Scientist: How does a binder grip loops that offer little besides backbone and small, uncharged side chains? That is the problem at this site on the tail fiber protein of Kleczkowskavirus.

The target sequence is: MDIQGALFTNQNATGNGNAVSLLSGGQYIFDVAGTFGGTTVKLQRLASDKATWIDVGSDASFTAAGHVLVTLSAGQYRAVSTGGAPAGIYSSLRSAF

The starting nanobody, numbered sequentially along its chain, is: QVQLVESGGGLVQPGGRLRLSCAASGFTFSILTMQWYRQSPGTERELVAAINLITGYTDYGDSVKGRFTISRDNAKTTVYLEMNSLKPEDTATYYCSASTLSTQYWGRGTQVTVSS

Modelled complex:
Amino acid sequence: MDIQGALFTNQNATGNGNAVSLLSGGQYIFDVAGTFGGTTVKLQRLASDKATWIDVGSDASFTAAGHVLVTLSAGQYRAVSTGGAPAGIYSSLRSAF
Amino acid sequence: QVQLVESGGGLVQPGGRLRLSCAASGFTFSILTMQWYRQSPGTERELVAAINLITGYTDYGDSVKGRFTISRDNAKTTVYLEMNSLKPEDTATYYCSASTLSTQYWGRGTQVTVSS
Repeated sequence: MDIQGALFTNQNATGNGNAVSLLSGGQYIFDVAGTFGGTTVKLQRLASDKATWIDVGSDASFTAAGHVLVTLSAGQYRAVSTGGAPAGIYSSLRSAF
Repeated sequence: QVQLVESGGGLVQPGGRLRLSCAASGFTFSILTMQWYRQSPGTERELVAAINLITGYTDYGDSVKGRFTISRDNAKTTVYLEMNSLKPEDTATYYCSASTLSTQYWGRGTQVTVSS
């Protein structure tokens, strides 16, 4: 079983990535790589209604490859690609420590 | 040396049509995606249309959906923007952009003016 928090694996269209569950709160690295083609990639958290996905915050949003330290609670998270025509997007959420 | 050259801009009446072209040359790495952006004075650039050259996937800005079409030539070195049902609010400088694995490149832009 892959224990990496993969959010996107070779994403070539806009859309929602795989949801990952964080079992504990803490500091994580959110990273995005690939060819953006005008897309924006954001990190989202599933709200308590188990249906609404809420942006984590403006720092967890990319228009080009990068990574950021985020402080997150336990819960379900996903990346989303909006707009553009991305090519080969990879993204993950990993414990910082 | 890398170049993106836009052409096809001009003055057109409301309801008119234009076809923009963007020719890419001098690239040593594959171009993976190409985009059209536009910008009016005092505004930020906005994405108009994009194409993934590998898969053919396309996307459009909400304000142009159904009126504009992005396409590519067989060699994947030229992309086009067919603009139909043009409106005064489409008036802008249109920029071509191309992205390789590592770098995004920009053309100099071509002016589109929609006015009676």

Colleague: The options are close fit and hydrogen bonds, including bonds to the backbone. All structures and binding changes here come from computation, with no measurement to confirm them. Each step mutates the nanobody and is compared with the template, the best design so far.

Scientist: Start with T100D in CDR3, where the threonine only grazes target T35. What happens?

Colleague: Predicted affinity rises, and the mutation is kept. D100 hydrogen-bonds to T35 through its own backbone, so the benefit may come from how the loop sits.

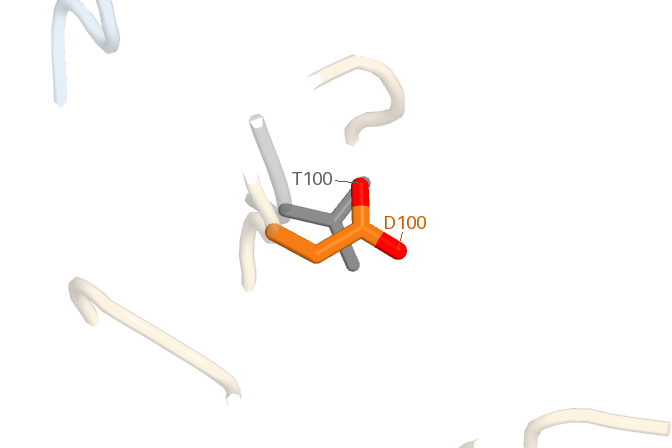
T100D in close-up, with no target residue near enough to draw; close-ups show old side chains in gray, new ones in orange and target residues in blue. Here and below, any dashes link polar atoms that lie close in one sampled model; a bond that most other predictions lack is treated as absent in the text.

Scientist: Next door, L101 also brushes target T35. What about L101R?

Colleague: The calculation favors it, so R101 joins the template. The arginine still only brushes T35, which explains little, although binder Y57 gains a hydrogen bond to the backbone of target T14.

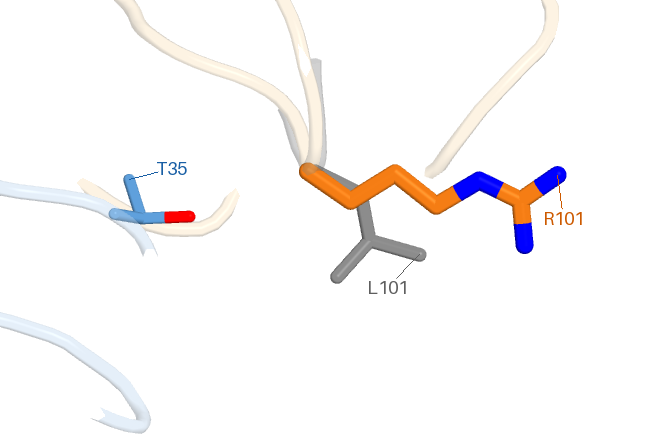
L101R beside target T35.

Scientist: Y57, in CDR2, lies against target A13 and A85 and hydrogen-bonds to T14, including its backbone. How does Y57L fare?

Colleague: The modelled interaction gets much weaker. Leucine just skims target N12, A13 and A85, and the T14 bonds disappear. Binder N52 and T55 lose their hold on N12, despite new contacts from binder L32 to target A87 and binder L47 to target G38. Leucine probably cannot replace the broad, flat ring.

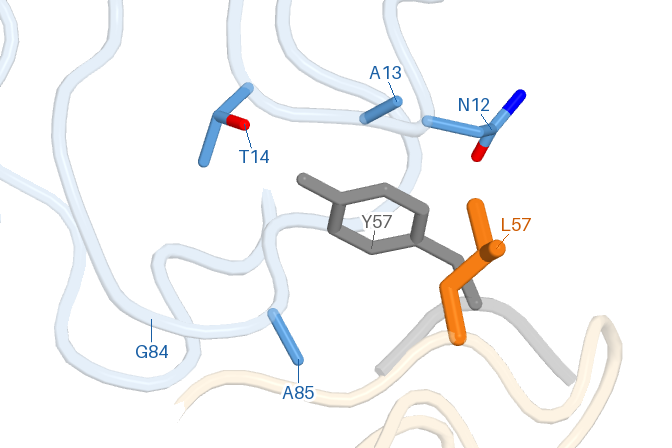
Y57L with target N12, A13, T14, G84 and A85.

Scientist: Also in CDR2, N52 hydrogen-bonds to target N12 and the P86 backbone, while D59 rests on G83 and G84 and bonds to the G84 backbone. What if N52L and D59S come together?

Colleague: The pair is strongly disfavored by the calculation, and no reliable binding arrangement emerges. Leucine's side chain cannot hydrogen-bond and serine has less reach, but the two effects cannot be separated.

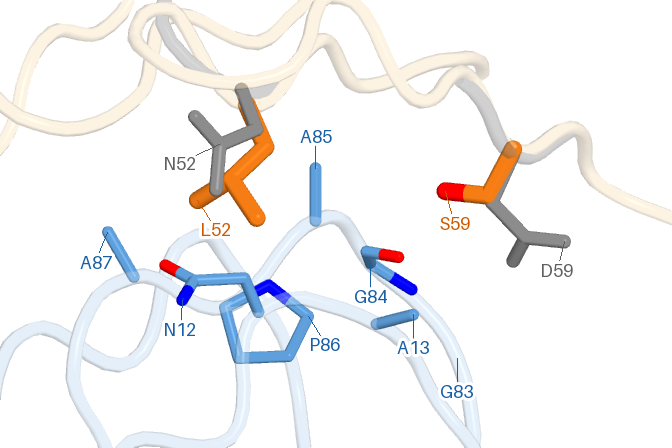
N52L and D59S laid onto the template's pose, near target N12, G83, G84 and P86.

Scientist: Back to Y57, with its contacts to target A13, T14 and A85. What does Y57S do?

Colleague: Predicted affinity falls sharply. Serine makes only glancing contact with target N12 and A85, and the surrounding contacts shift as they do with leucine. A hydroxyl on so short a side chain apparently cannot reach T14.

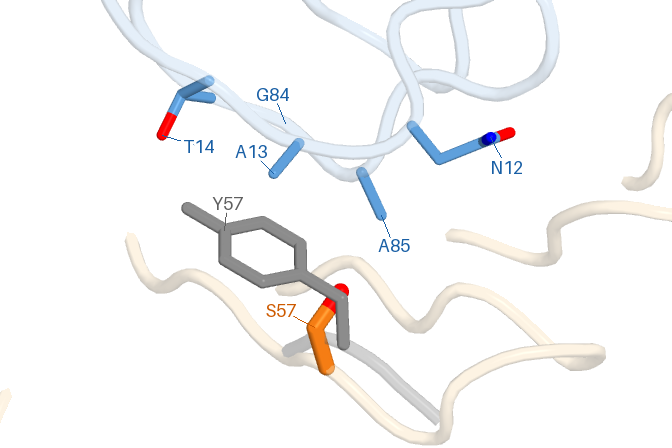
Y57S with target N12, A13, T14, G84 and A85.

Scientist: In CDR1, L32 sits against target T35, and T33 against target G37. How about L32R with T33Y?

Colleague: That variant underperforms badly in silico and cannot be placed with confidence. Both side chains grow, so crowding is plausible, though either could be responsible.

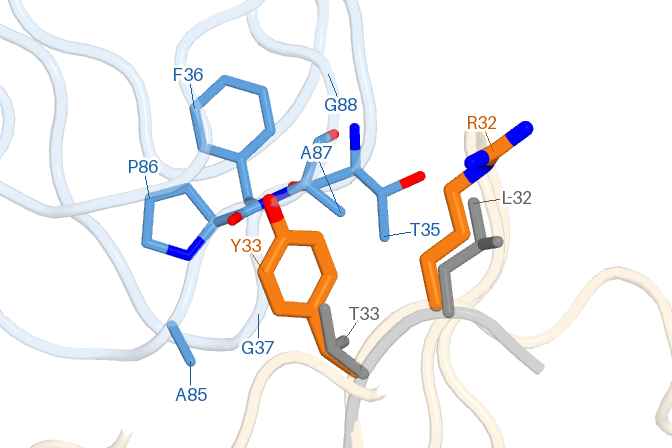
L32R and T33Y laid onto the template's pose, near target T35, G37 and A85.

Scientist: Now Y57F with S99Q. The tyrosine meets target A13, T14 and A85, and S99, in CDR3, lightly touches target T35.

Colleague: Predicted affinity is about unchanged, so the template stays. F57 covers A13, T14 and A85 without hydrogen bonds, while Q99 leans on T35 and bonds to the target G37 backbone. Binder L32 reaches target A87 and binder T33 bonds to the A85 backbone, but D100 loses its bond to T35. The ring may matter more than its hydroxyl, though Q99 could be offsetting a loss.

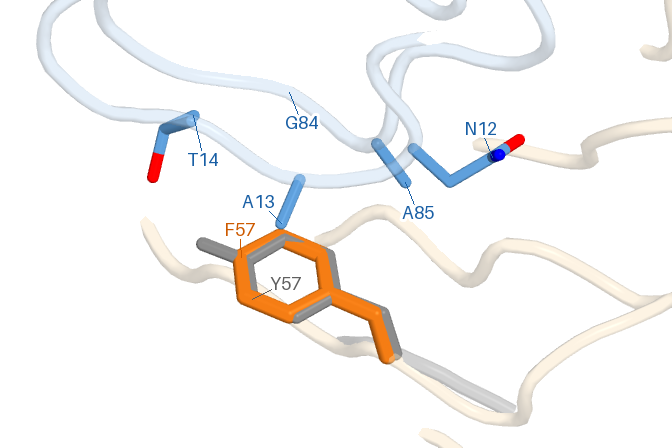
Y57F with target N12, A13, T14, G84 and A85.

Scientist: A50, in CDR2, nestles against target G84 and A85. What about A50V together with Y57K, replacing the tyrosine at A13, T14 and A85?

Colleague: They are predicted to destabilize the complex greatly, leaving its geometry uncertain. Added bulk at 50 or the missing ring at 57 could each account for that.

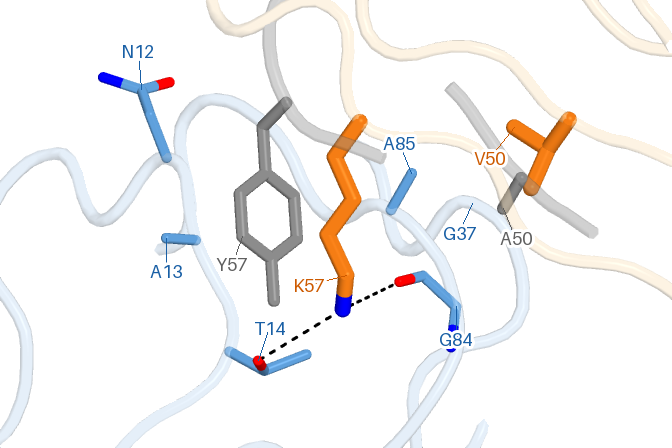
A50V and Y57K near target A13, T14, G84 and A85.

Scientist: And N52Y, replacing the asparagine that bonds to target N12 and P86?

Colleague: The modelled interaction becomes far weaker, with no dependable pose. A large ring probably cannot fit where the compact amide bridges two target loops.

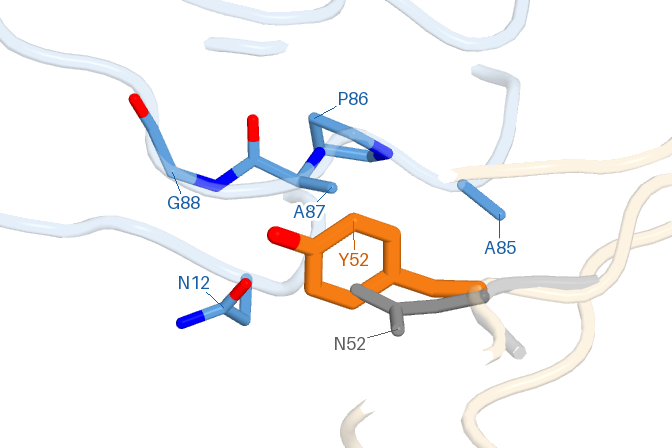
N52Y laid onto the template's pose, near target N12, A85 and P86.

Scientist: D59 lies along target G83 and G84, bonding to the G84 backbone. What comes of D59K?

Colleague: Predicted affinity falls, though less steeply. Lysine still touches both glycines, but the hydrogen bond is gone. Aspartate can accept a bond from a backbone NH and lysine cannot, which may be the difference.

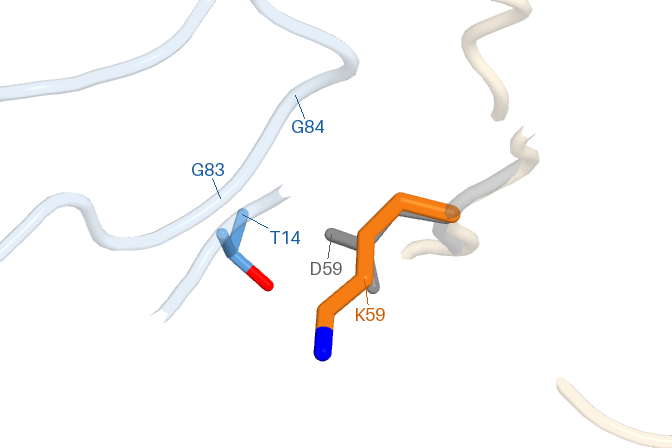
D59K with target T14, G83 and G84.

Scientist: What about A50V alone, where alanine meets target G84 and A85?

Colleague: The calculation disfavors it heavily and finds no convincing placement. This mutation is therefore enough for a large predicted loss without Y57K. There seems to be room for only a methyl group.

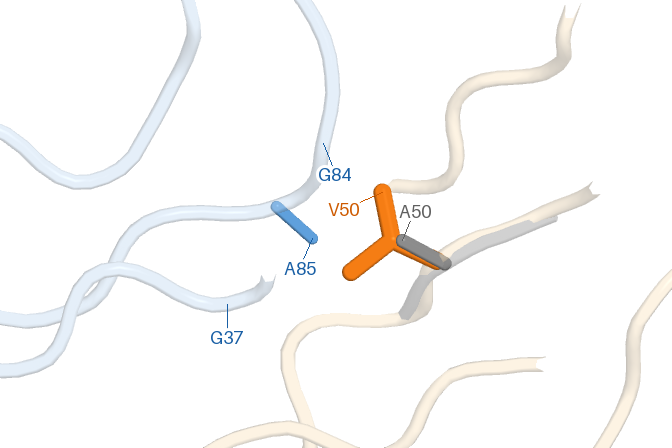
A50V laid onto the template's pose, near target G37, G84 and A85.

Scientist: Binder Q35, in CDR1, rests on target G37. How does Q35R do?

Colleague: It underperforms in silico by a wide margin, and its binding mode is unresolved. Arginine is longer and charged, and this glycine-rich loop likely offers neither space nor a countercharge.

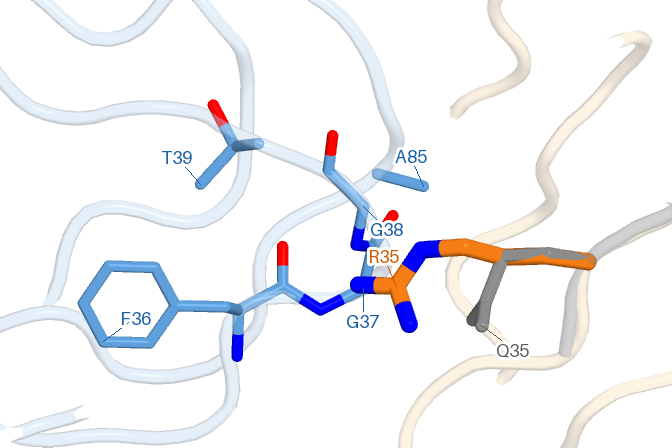
Q35R laid onto the template's pose, near target F36, G37 and G38.

Scientist: Take Y57D with S99N, changing the tyrosine at target A13, T14 and A85 and the serine that grazes T35.

Colleague: Predicted affinity drops steeply, and no trustworthy pose results. Losing the ring would fit the other results at 57, but S99N may contribute.

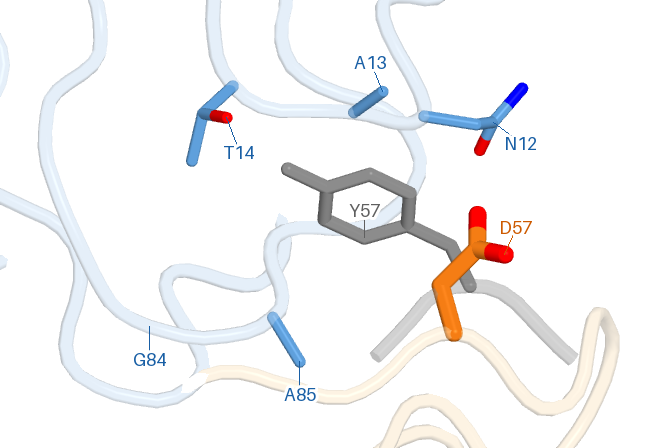
Y57D with target N12, A13, T14, G84 and A85.

Scientist: And Y57V alone, at that same patch of target A13, T14 and A85?

Colleague: It is predicted to destabilize the complex severely. Valine keeps only a faint touch on A85. Binder T33 picks up target T35, but binder N52 and T55 again let go of N12, suggesting that the ring also helps position its neighbors.

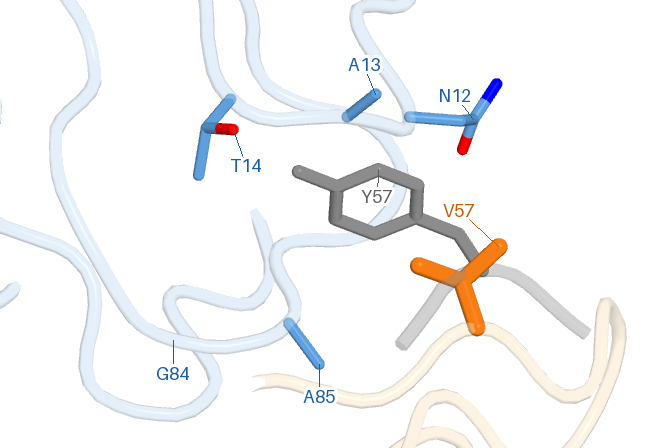
Y57V with target N12, A13, T14, G84 and A85.

Scientist: What does A50W do to the alanine's contact with target G84 and A85?

Colleague: The modelled interaction gets very much weaker, and the complex has no credible arrangement. As with valine, lack of room is the likely cause.

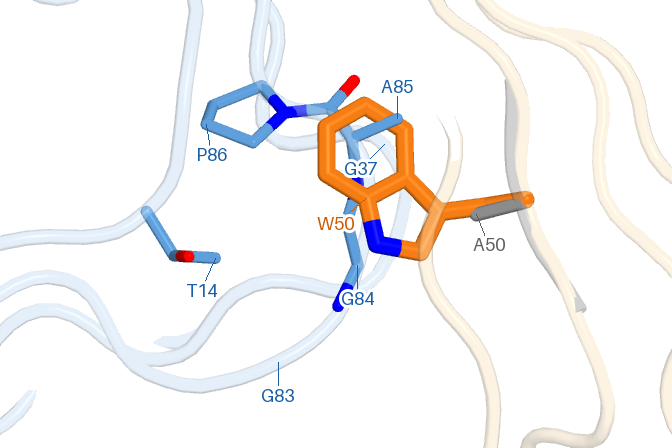
A50W laid onto the template's pose, near target G83, G84, A85 and P86.

Scientist: Consider L32D with T33S, where leucine contacts target T35 and threonine contacts target G37.

Colleague: The pair outperforms the template in silico and is kept. D32 stays against T35 and adds a hydrogen bond to it, while S33 bonds to the target A85 backbone. Binder R101 now lies against target G34 and bonds to T35 through its own backbone, as D100 loses that link. Short polar groups seem to suit these loops, but neither mutation can be credited alone.

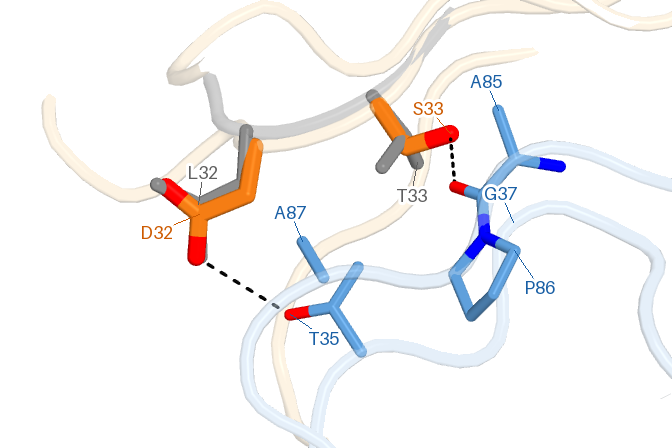
L32D and T33S with target T35, G37, A85, P86 and A87.

Scientist: Which design comes out best overall?

Colleague: The one carrying L32D, T33S, T100D and L101R. Its predicted affinity is far above that of the start, and its interface is modelled with confidence.

Its sequence is: QVQLVESGGGLVQPGGRLRLSCAASGFTFSIDSMQWYRQSPGTERELVAAINLITGYTDYGDSVKGRFTISRDNAKTTVYLEMNSLKPEDTATYYCSASDRSTQYWGRGTQVTVSS

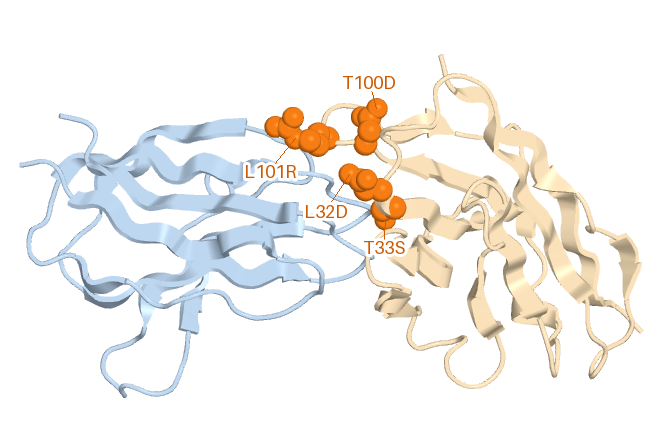
The whole final complex, with the target pale blue, the binder pale orange and side chains that differ from the start as orange spheres.

Scientist: So what does this target want from a binder?

Colleague: The predictions favor a close fit with hydrogen bonds to exposed backbone. In the binder's CDR2, that means tiny A50 against target G84 and A85, the N52 amide bridging N12 and P86, T55 beside N12, an aromatic ring at 57 over A13, T14 and A85, and D59 bonding to G84. In CDR1, they favor the short polar pair D32 and S33, at target T35 and A85, with Q35 on G37. In CDR3, they favor D100 and R101, with R101 meeting target G34 and T35. They argue against extra bulk at binder positions 50 and 52, arginine at 35, lysine at 59, the large R32 and Y33 combination, and giving up the ring at 57.